Designing a minibinder against a Paenibacillus L,D-transpeptidase

A tryptophan in a surface loop marks this site on an L,D-transpeptidase from Paenibacillus, just past a strand that carries two lysines. All structures here are models, and every effect on binding is an estimate that no experiment has tested.

The target: MWIYSIMSAGVLKAAPLEDNVSLVIDKSDHRLQVFLNETPVYYFAIATGKGSLTPEGEFKIANKVKNPWYLRKNIPGGDKKNPLGTRWMGLSVPNTGGYKYGIHGTNNPYSIGHSVSSGCIRMRNKDVEWLFRHIPIGTKVSIQQ

The starting binder: MEALLKVTYDGVKFIVKAIPLSNKKAKFEIQRGKTILELEADYNPKTKTFRVANIEMMVHGKEVKVEAILTYDKGKITKLQVKIELDKSQ

Predicted complex (target, then binder):
Amino acid sequence: MWIYSIMSAGVLKAAPLEDNVSLVIDKSDHRLQVFLNETPVYYFAIATGKGSLTPEGEFKIANKVKNPWYLRKNIPGGDKKNPLGTRWMGLSVPNTGGYKYGIHGTNNPYSIGHSVSSGCIRMRNKDVEWLFRHIPIGTKVSIQQ
Amino acid sequence: MEALLKVTYDGVKFIVKAIPLSNKKAKFEIQRGKTILELEADYNPKTKTFRVANIEMMVHGKEVKVEAILTYDKGKITKLQVKIELDKSQ
């Protein structure tokens, strides 16, 4: 079903001011660092994939979802049992559309600091909420051993 | 400048917003209840559109695919189209 809208002009959003923000994920240290103009400004503890399940390489934030739905088990966004937690930031891993691998929250913060996921990067909900507020789509993400 | 379309599919309300960021990129926001999806699309000058497609969402326990197309010509939004259909690839 196709539904149409025509919008009048009149609302402008401010452009993002920081175009040199980037993320570095270190799998061996279980850390995500935020770089601003190539200077590290924050770091966060993360969980990574078991073994080599978290892909290494250079990616970008492809999409962002507030209160992501956990489709595999039909768990609504915002539900306490949802293992994705409060935010999802998808990674541009080739041939995945940005919805197979991502940086997301968790309903099990005790997993943070361990290599236990099926490949995604887990963060405490408050930490991924910070990233979500400040890290735009298209931000470079380097995932390293 | 933005376009907004409210769509109901099988009793579930979707709010789709499309925002040209430049002549080359637009942001789409797709809201279903508490869930808000943000993504970007590149401009296709042959069709004069920004397009996002194959977005999987849940309606009454069934997966649906969402597609949105923003028509943008000479700096002006002329149309926003949204299609929601059952996801037969699952």
């Amino acid at each position: 079903m196709w539904i149409y809208s025509i919008m009048s002009a009149g609302v402008l959003k401010a452009a993002p001011l920081e175009d040199n923000v980037s993320l570095v994920i270190d799998k061996s240290d279980h850390r995500l660092q935020v770089f601003l103009n190539e200077t590290p400004v924050y770091y966060f503890a993360i969980a990574t994939g078991k073994g080599s399940l978290t892909p290494e390489g250079e990616f970008k934030i492809a999409n962002k979802v507030k209160n992501p739905w956990y489709l595999r088990k039909n768990i609504p966004g915002g539900d306490k049992k949802n293992p994705l937690g409060t935010r999802w930031m998808g990674l541009s891993v080739p041939n995945t559309g940005g919805y197979k691998y991502g940086i997301h929250g968790t309903n099990n913060p005790y997993s943070i600091g361990h290599s236990v996921s099926s490949g995604c990067i887990r963060m405490r909900n408050k930490d991924v909420e910070w990233l979500f507020r400040h890290i735009p789509i298209g931000t470079k993400v380097s995932i390293q051993q | 400048m933005e376009a907004l379309l409210k769509v109901t599919y099988d009793g579930v309300k979707f709010i789709v917003k499309a925002i040209p960021l430049s002549n080359k990129k637009a942001k789409f926001e797709i809201q279903r209840g508490k869930t808000i999806l943000e993504l970007e699309a590149d401009y296709n000058p042959k069709t004069k559109t920004f397009r996002v497609a194959n977005i999987e969402m849940m309606v009454h326990g069934k997966e649906v695919k969402v597609e949105a197309i923003l028509t943008y010509d000479k700096g002006k939004i002329t149309k926003l189209q949204v299609k929601i259909e059952l996801d037969k690839s699952q």

The binder's fourth strand pairs with the target's strand, I36 and E38 making backbone hydrogen bonds with target K66 and K64. Binder K34 and T35 hydrogen-bond to target N67, while binder R32 and M58 rest against the tryptophan, W69. All mutations are in the binder.

1. Is the binder predicted to be worse after L37→V and E63→R than at the start? No, it is predicted to bind better. Valine keeps the contact with target V65 but gives up Y99, while arginine, on the seventh strand, settles against target L71, which glutamate only grazes. Either mutation could be responsible, and both enter the best design so far.

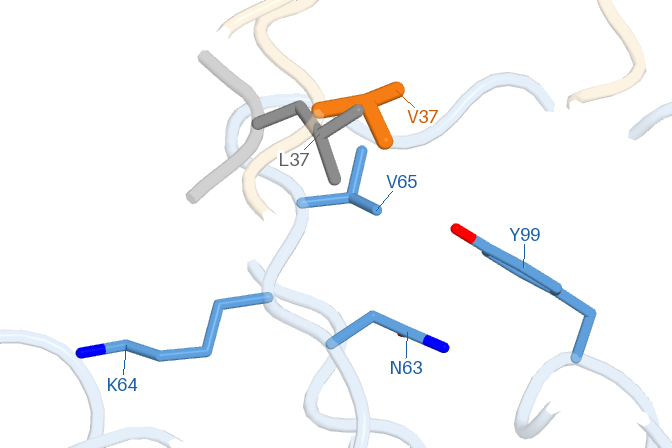
L37→V beside target N63, K64, V65 and Y99, with the old side chain gray, the new one orange and target residues blue. Here and below, any dashes link polar atoms that lie close in one sampled model; a bond that most other predictions lack is treated as absent in the text.

2. Would V37→F with R63→V strengthen the binder's grip? No, predicted binding stays roughly where it is. Phenylalanine reaches target Y99 as well as V65, but valine at 63 lets go of target L71. A gain and a loss may cancel, and neither mutation is kept.

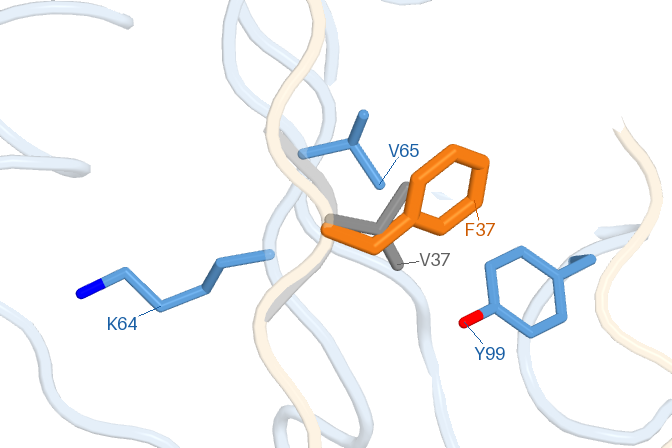
V37→F with target K64, V65 and Y99.

3. How does the candidate with I36→R and E56→M fare against the best design so far? It fares far worse in the prediction. Arginine retains the backbone bond to target K66 but brings a positive charge close to that lysine, and the binder shifts. Methionine, like glutamate, hardly reaches target L71. Repulsion is a plausible cause, though the mutations are not tested separately.

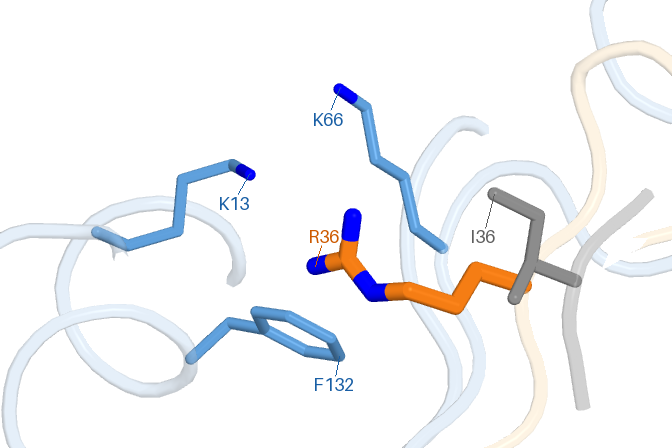
I36→R with target K13, K66 and F132.

4. If the best design so far acquires I36→V, which way does predicted binding move? Probably nowhere. The shorter side chain no longer lies against target K66, but the backbone hydrogen bond survives, suggesting that the side-chain contact adds little. Isoleucine stays.

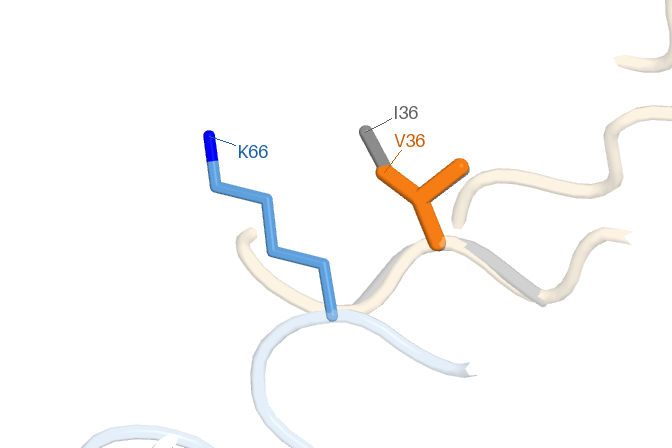
I36→V next to target K66.

5. Is the binder worse after V37→A and L39→P than the best design so far? Yes, its computed binding is far worse. Alanine only skims target V65, and proline retains just one of leucine's faint contacts, with target I137. The binder shifts: its E38 gains a salt bridge to target K66, but packing against target K64, N67 and N74 is reduced. Proline lacks a backbone amide hydrogen and may distort the pairing strand, although alanine's small size could also contribute.

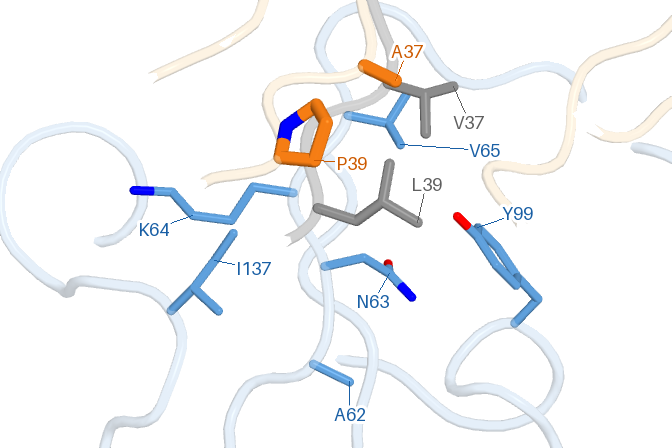
V37→A and L39→P among target A62, N63, K64, V65, Y99 and I137.

6. Would T35→Y with E40→W tighten the hold on the target? No, the predicted hold weakens greatly. Beforehand, threonine hydrogen-bonds to the backbone of target N67 and glutamate meets target I137. The candidate cannot be placed reliably, so its new contacts are unknown. Large rings at both ends of the pairing stretch may be hard to accommodate.

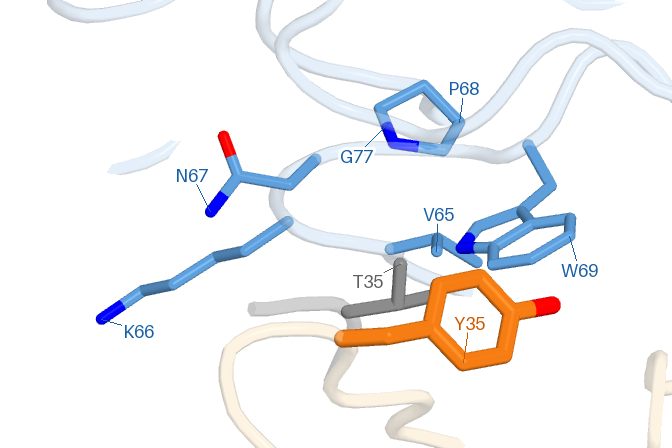
T35→Y near target V65, K66, N67, P68, W69 and G77.

7. How does E40→Y compare with the best design so far? It is predicted to fare worse. Tyrosine leans on target I137 just as glutamate does, so the contacts leave the decline unexplained. A bulky aromatic ring may fit this end of the strand poorly.

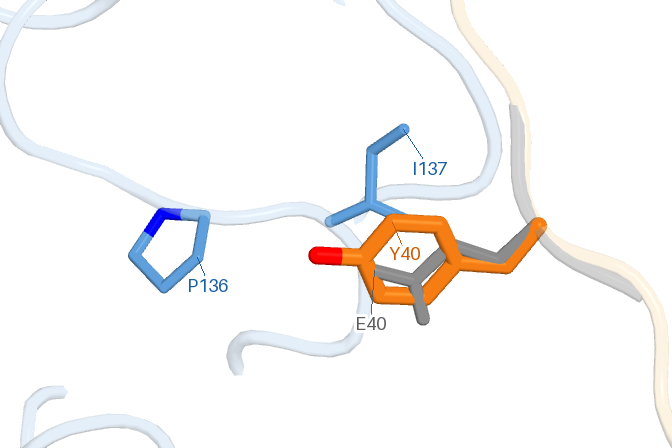
E40→Y by target P136 and I137, with the old binder laid onto the new pose.

8. Suppose the best design so far takes on E56→Y: where does binding go? The estimate stays flat. Both side chains only brush target L71 from the binder's sixth strand, so the ring seems to find nothing useful to do. It is not kept.

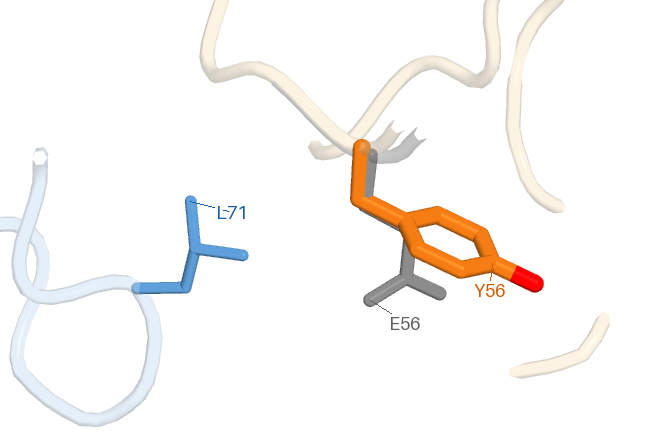
E56→Y near target L71.

9. Do E38→G and E56→T make a worse binder than the best design so far? Yes, a far worse one by prediction. E38 normally meets target K64 through both backbone bonding and packing, whereas E56 scarcely engages the target. No dependable arrangement emerges for this candidate. Flexible glycine may loosen the pairing strand, but threonine's share is unknown.

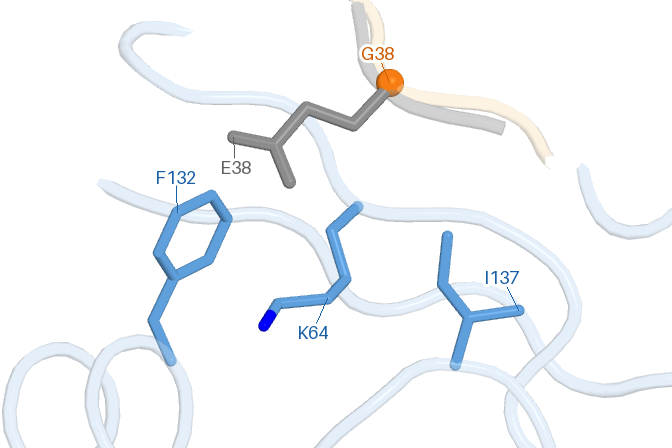
E38→G by target K64, F132 and I137, with the candidate laid onto the earlier design's pose.

10. Would L21→W with I36→W strengthen the grip? No, the modelled grip weakens. Position 21, on the second strand, has no lasting target contact either way. Tryptophan at 36 keeps the contacts with target K66 and adds F132, and binder E38 reaches target I137, but binder T35 loses its packing against target N67. The large ring may unsettle its neighbour.

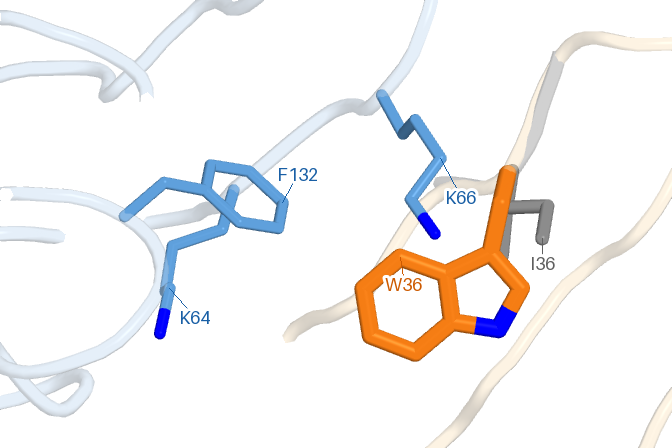
I36→W with target K64, K66 and F132.

11. How does the I36→T candidate fare beside the best design so far? About equally, in the prediction. Like valine, threonine preserves the backbone bond to target K66 while shedding the side-chain contact. Both branch close to the backbone, as isoleucine does, a shape that suits strands and may explain the tolerance. Isoleucine again stays.

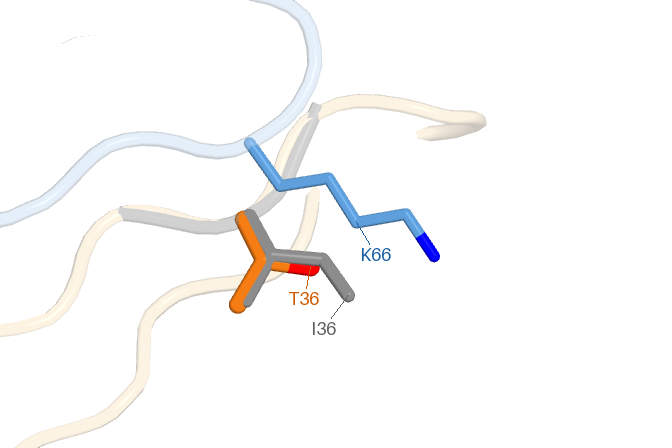
I36→T next to target K66.

12. If K27→L and V37→I join the best design so far, which way is binding expected to move? Most likely it stays level. Leucine, on the third strand, comes just within reach of target I137, and isoleucine covers target V65 as valine does. The interface hardly changes, and neither mutation is carried forward.

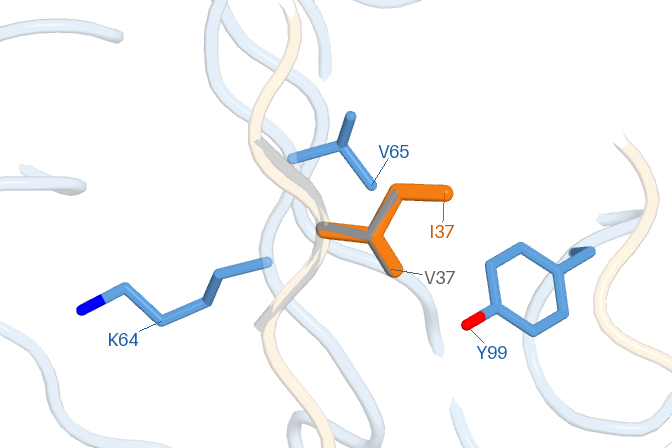
V37→I with target K64, V65 and Y99.

13. Is the binder worse after E38→M and G61→L than the best design so far? Yes, predicted binding is far worse. Methionine keeps the contacts with target K64 and adds F132, while loop position 61 remains at the fringe of target N74. The contacts alone do not explain the fall. Losing a negative charge near the target's lysines could matter, as could losing a flexible loop glycine.

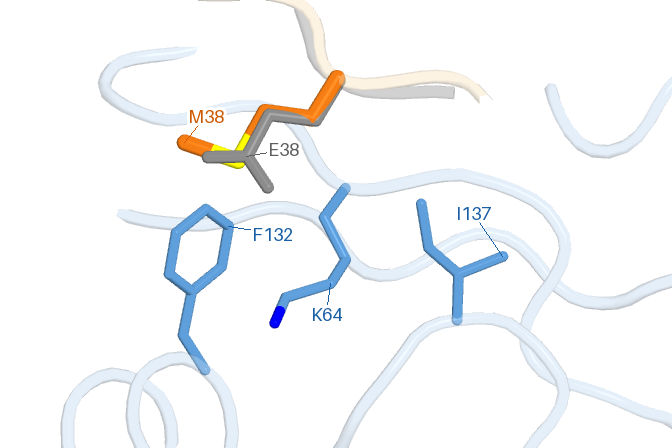
E38→M with target K64, F132 and I137.

14. Would M58→F give a firmer grip? No, it sharply weakens predicted binding. From the sixth strand, both side chains touch target W69, L71 and N74, and binder L39 even gains contact with target N63. No lost partner accounts for the result, but flexible methionine may follow this loop's contours better than a rigid ring can.

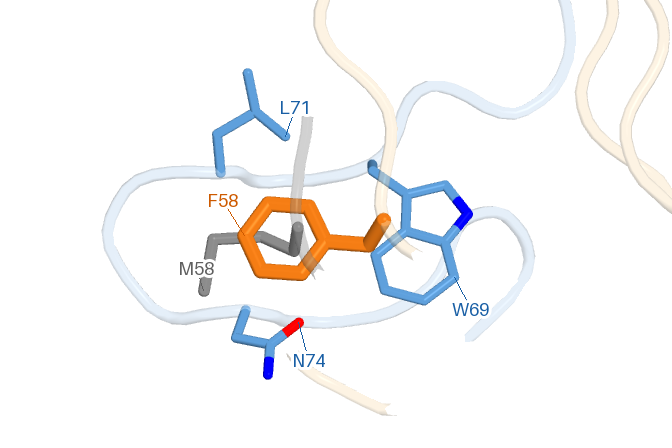
M58→F among target W69, L71 and N74.

15. How does the candidate with R32→M and G61→Y fare against the best design so far? It fares worse in the computation. Methionine still meets target W69 from the third strand, and tyrosine makes fuller contact with target N74 than glycine does. Neither suggests a loss. Arginine's charge may be drawn to the tryptophan ring, or the binder's loop may need glycine.

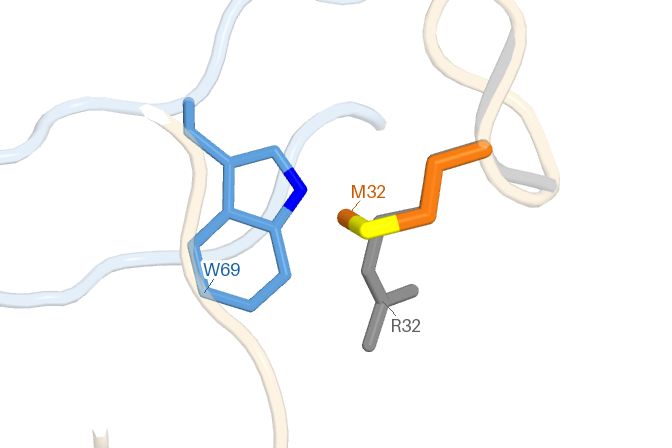
R32→M by target W69, with the old binder laid onto the new pose.

16. Were the best design so far to acquire E38→A, which way would predicted binding move? Downward, and a long way. The backbone bond to target K64 remains, but the side chain no longer lies along that lysine. As the only mutation, it points to glutamate's side chain, presumably its reach, its charge or both.

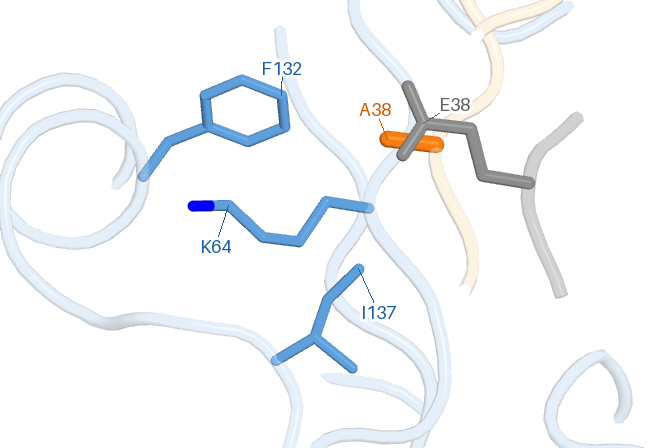
E38→A with target K64, F132 and I137.

17. Is the binder worse after L39→Q and E40→I than the best design so far? No, it is predicted to bind better. Glutamine replaces leucine's glancing contacts with a hydrogen bond to target Y99. Isoleucine takes over the contact with target I137, giving that hydrophobic residue a hydrophobic partner. Either could help, and both join the best design so far.

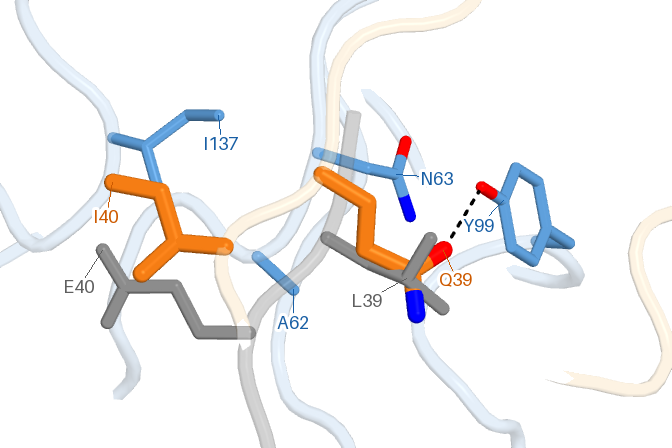
L39→Q and E40→I among target A62, N63, Y99 and I137.

18. Would E56→P strengthen the binder's grip? Yes, it strengthens predicted binding. Where glutamate only grazes target L71, proline nestles against both L71 and Y99. Proline often disrupts strands, but here its compact ring appears to fit a spot that tyrosine does not fill. The best design so far now includes it.

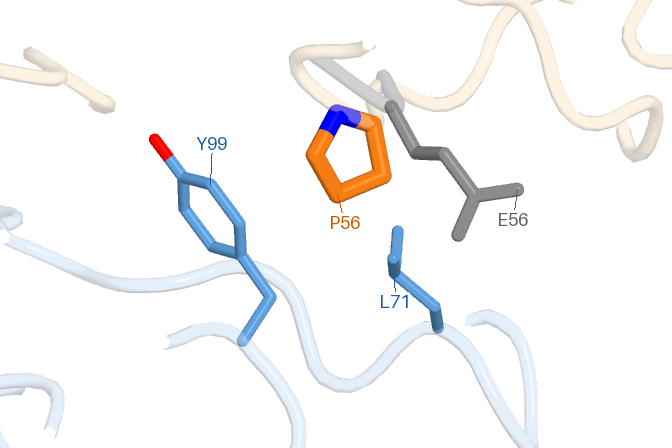
E56→P with target L71 and Y99.

19. How does E38→L fare against the best design so far? It is predicted to fare worse. Leucine preserves the backbone bond and packing with target K64 and adds F132, but the binder shifts. As with methionine, extra hydrophobic contact seems a poor substitute for a negative charge near the lysines. Glutamate stays.

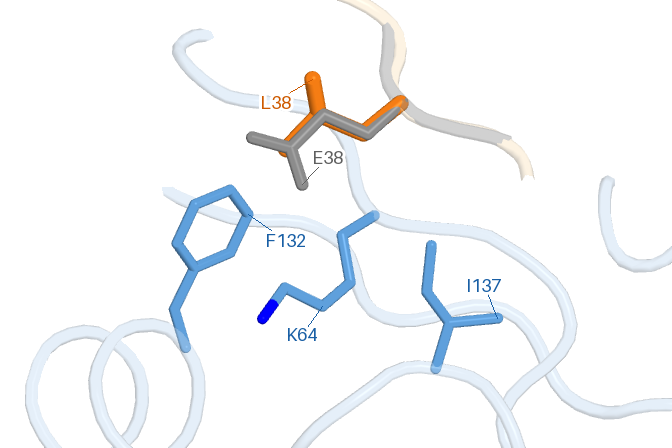
E38→L with target K64, F132 and I137.

The best design overall is candidate 18, which carries L37→V, L39→Q, E40→I, E56→P and E63→R. Its interface is modelled with confidence, and it is predicted to bind far better than the start.

Its sequence: MEALLKVTYDGVKFIVKAIPLSNKKAKFEIQRGKTIVEQIADYNPKTKTFRVANIPMMVHGKRVKVEAILTYDKGKITKLQVKIELDKSQ

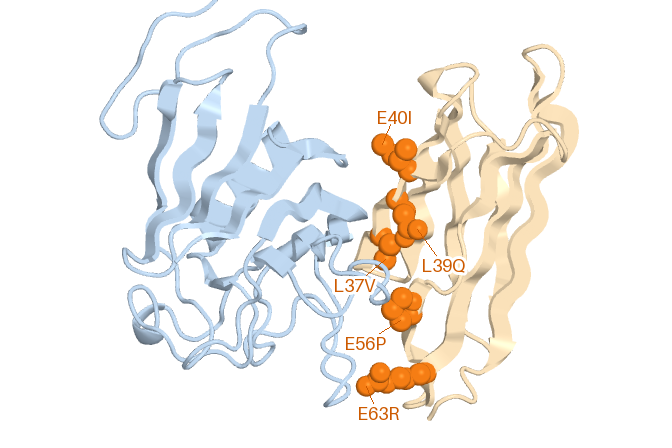
The whole final complex, with the target pale blue, the binder pale orange and side chains that differ from the start as orange spheres.

The predictions favor a binder whose strand pairs with target K64 and K66 through positions 38 and 36, with K34 and T35 holding target N67. Glutamate is preferred at 38, where every candidate with a replacement falls behind. Isoleucine, valine or threonine serves at 36, and a modest hydrophobic side chain at 37 covers target V65. Glutamine at 39 and isoleucine at 40 are favored as a pair, facing target Y99 and I137.

Around the target's tryptophan loop, the predictions favor methionine at binder position 58 and proline at 56. Arginines at 32 and 63 meet target W69 and L71, though neither is tested alone. The clearest things to avoid are removing E38 and placing phenylalanine at 58 or tyrosine at 40. Paired mutations also caution against positive charge or great bulk at 36, and against glycine or proline within the pairing strand.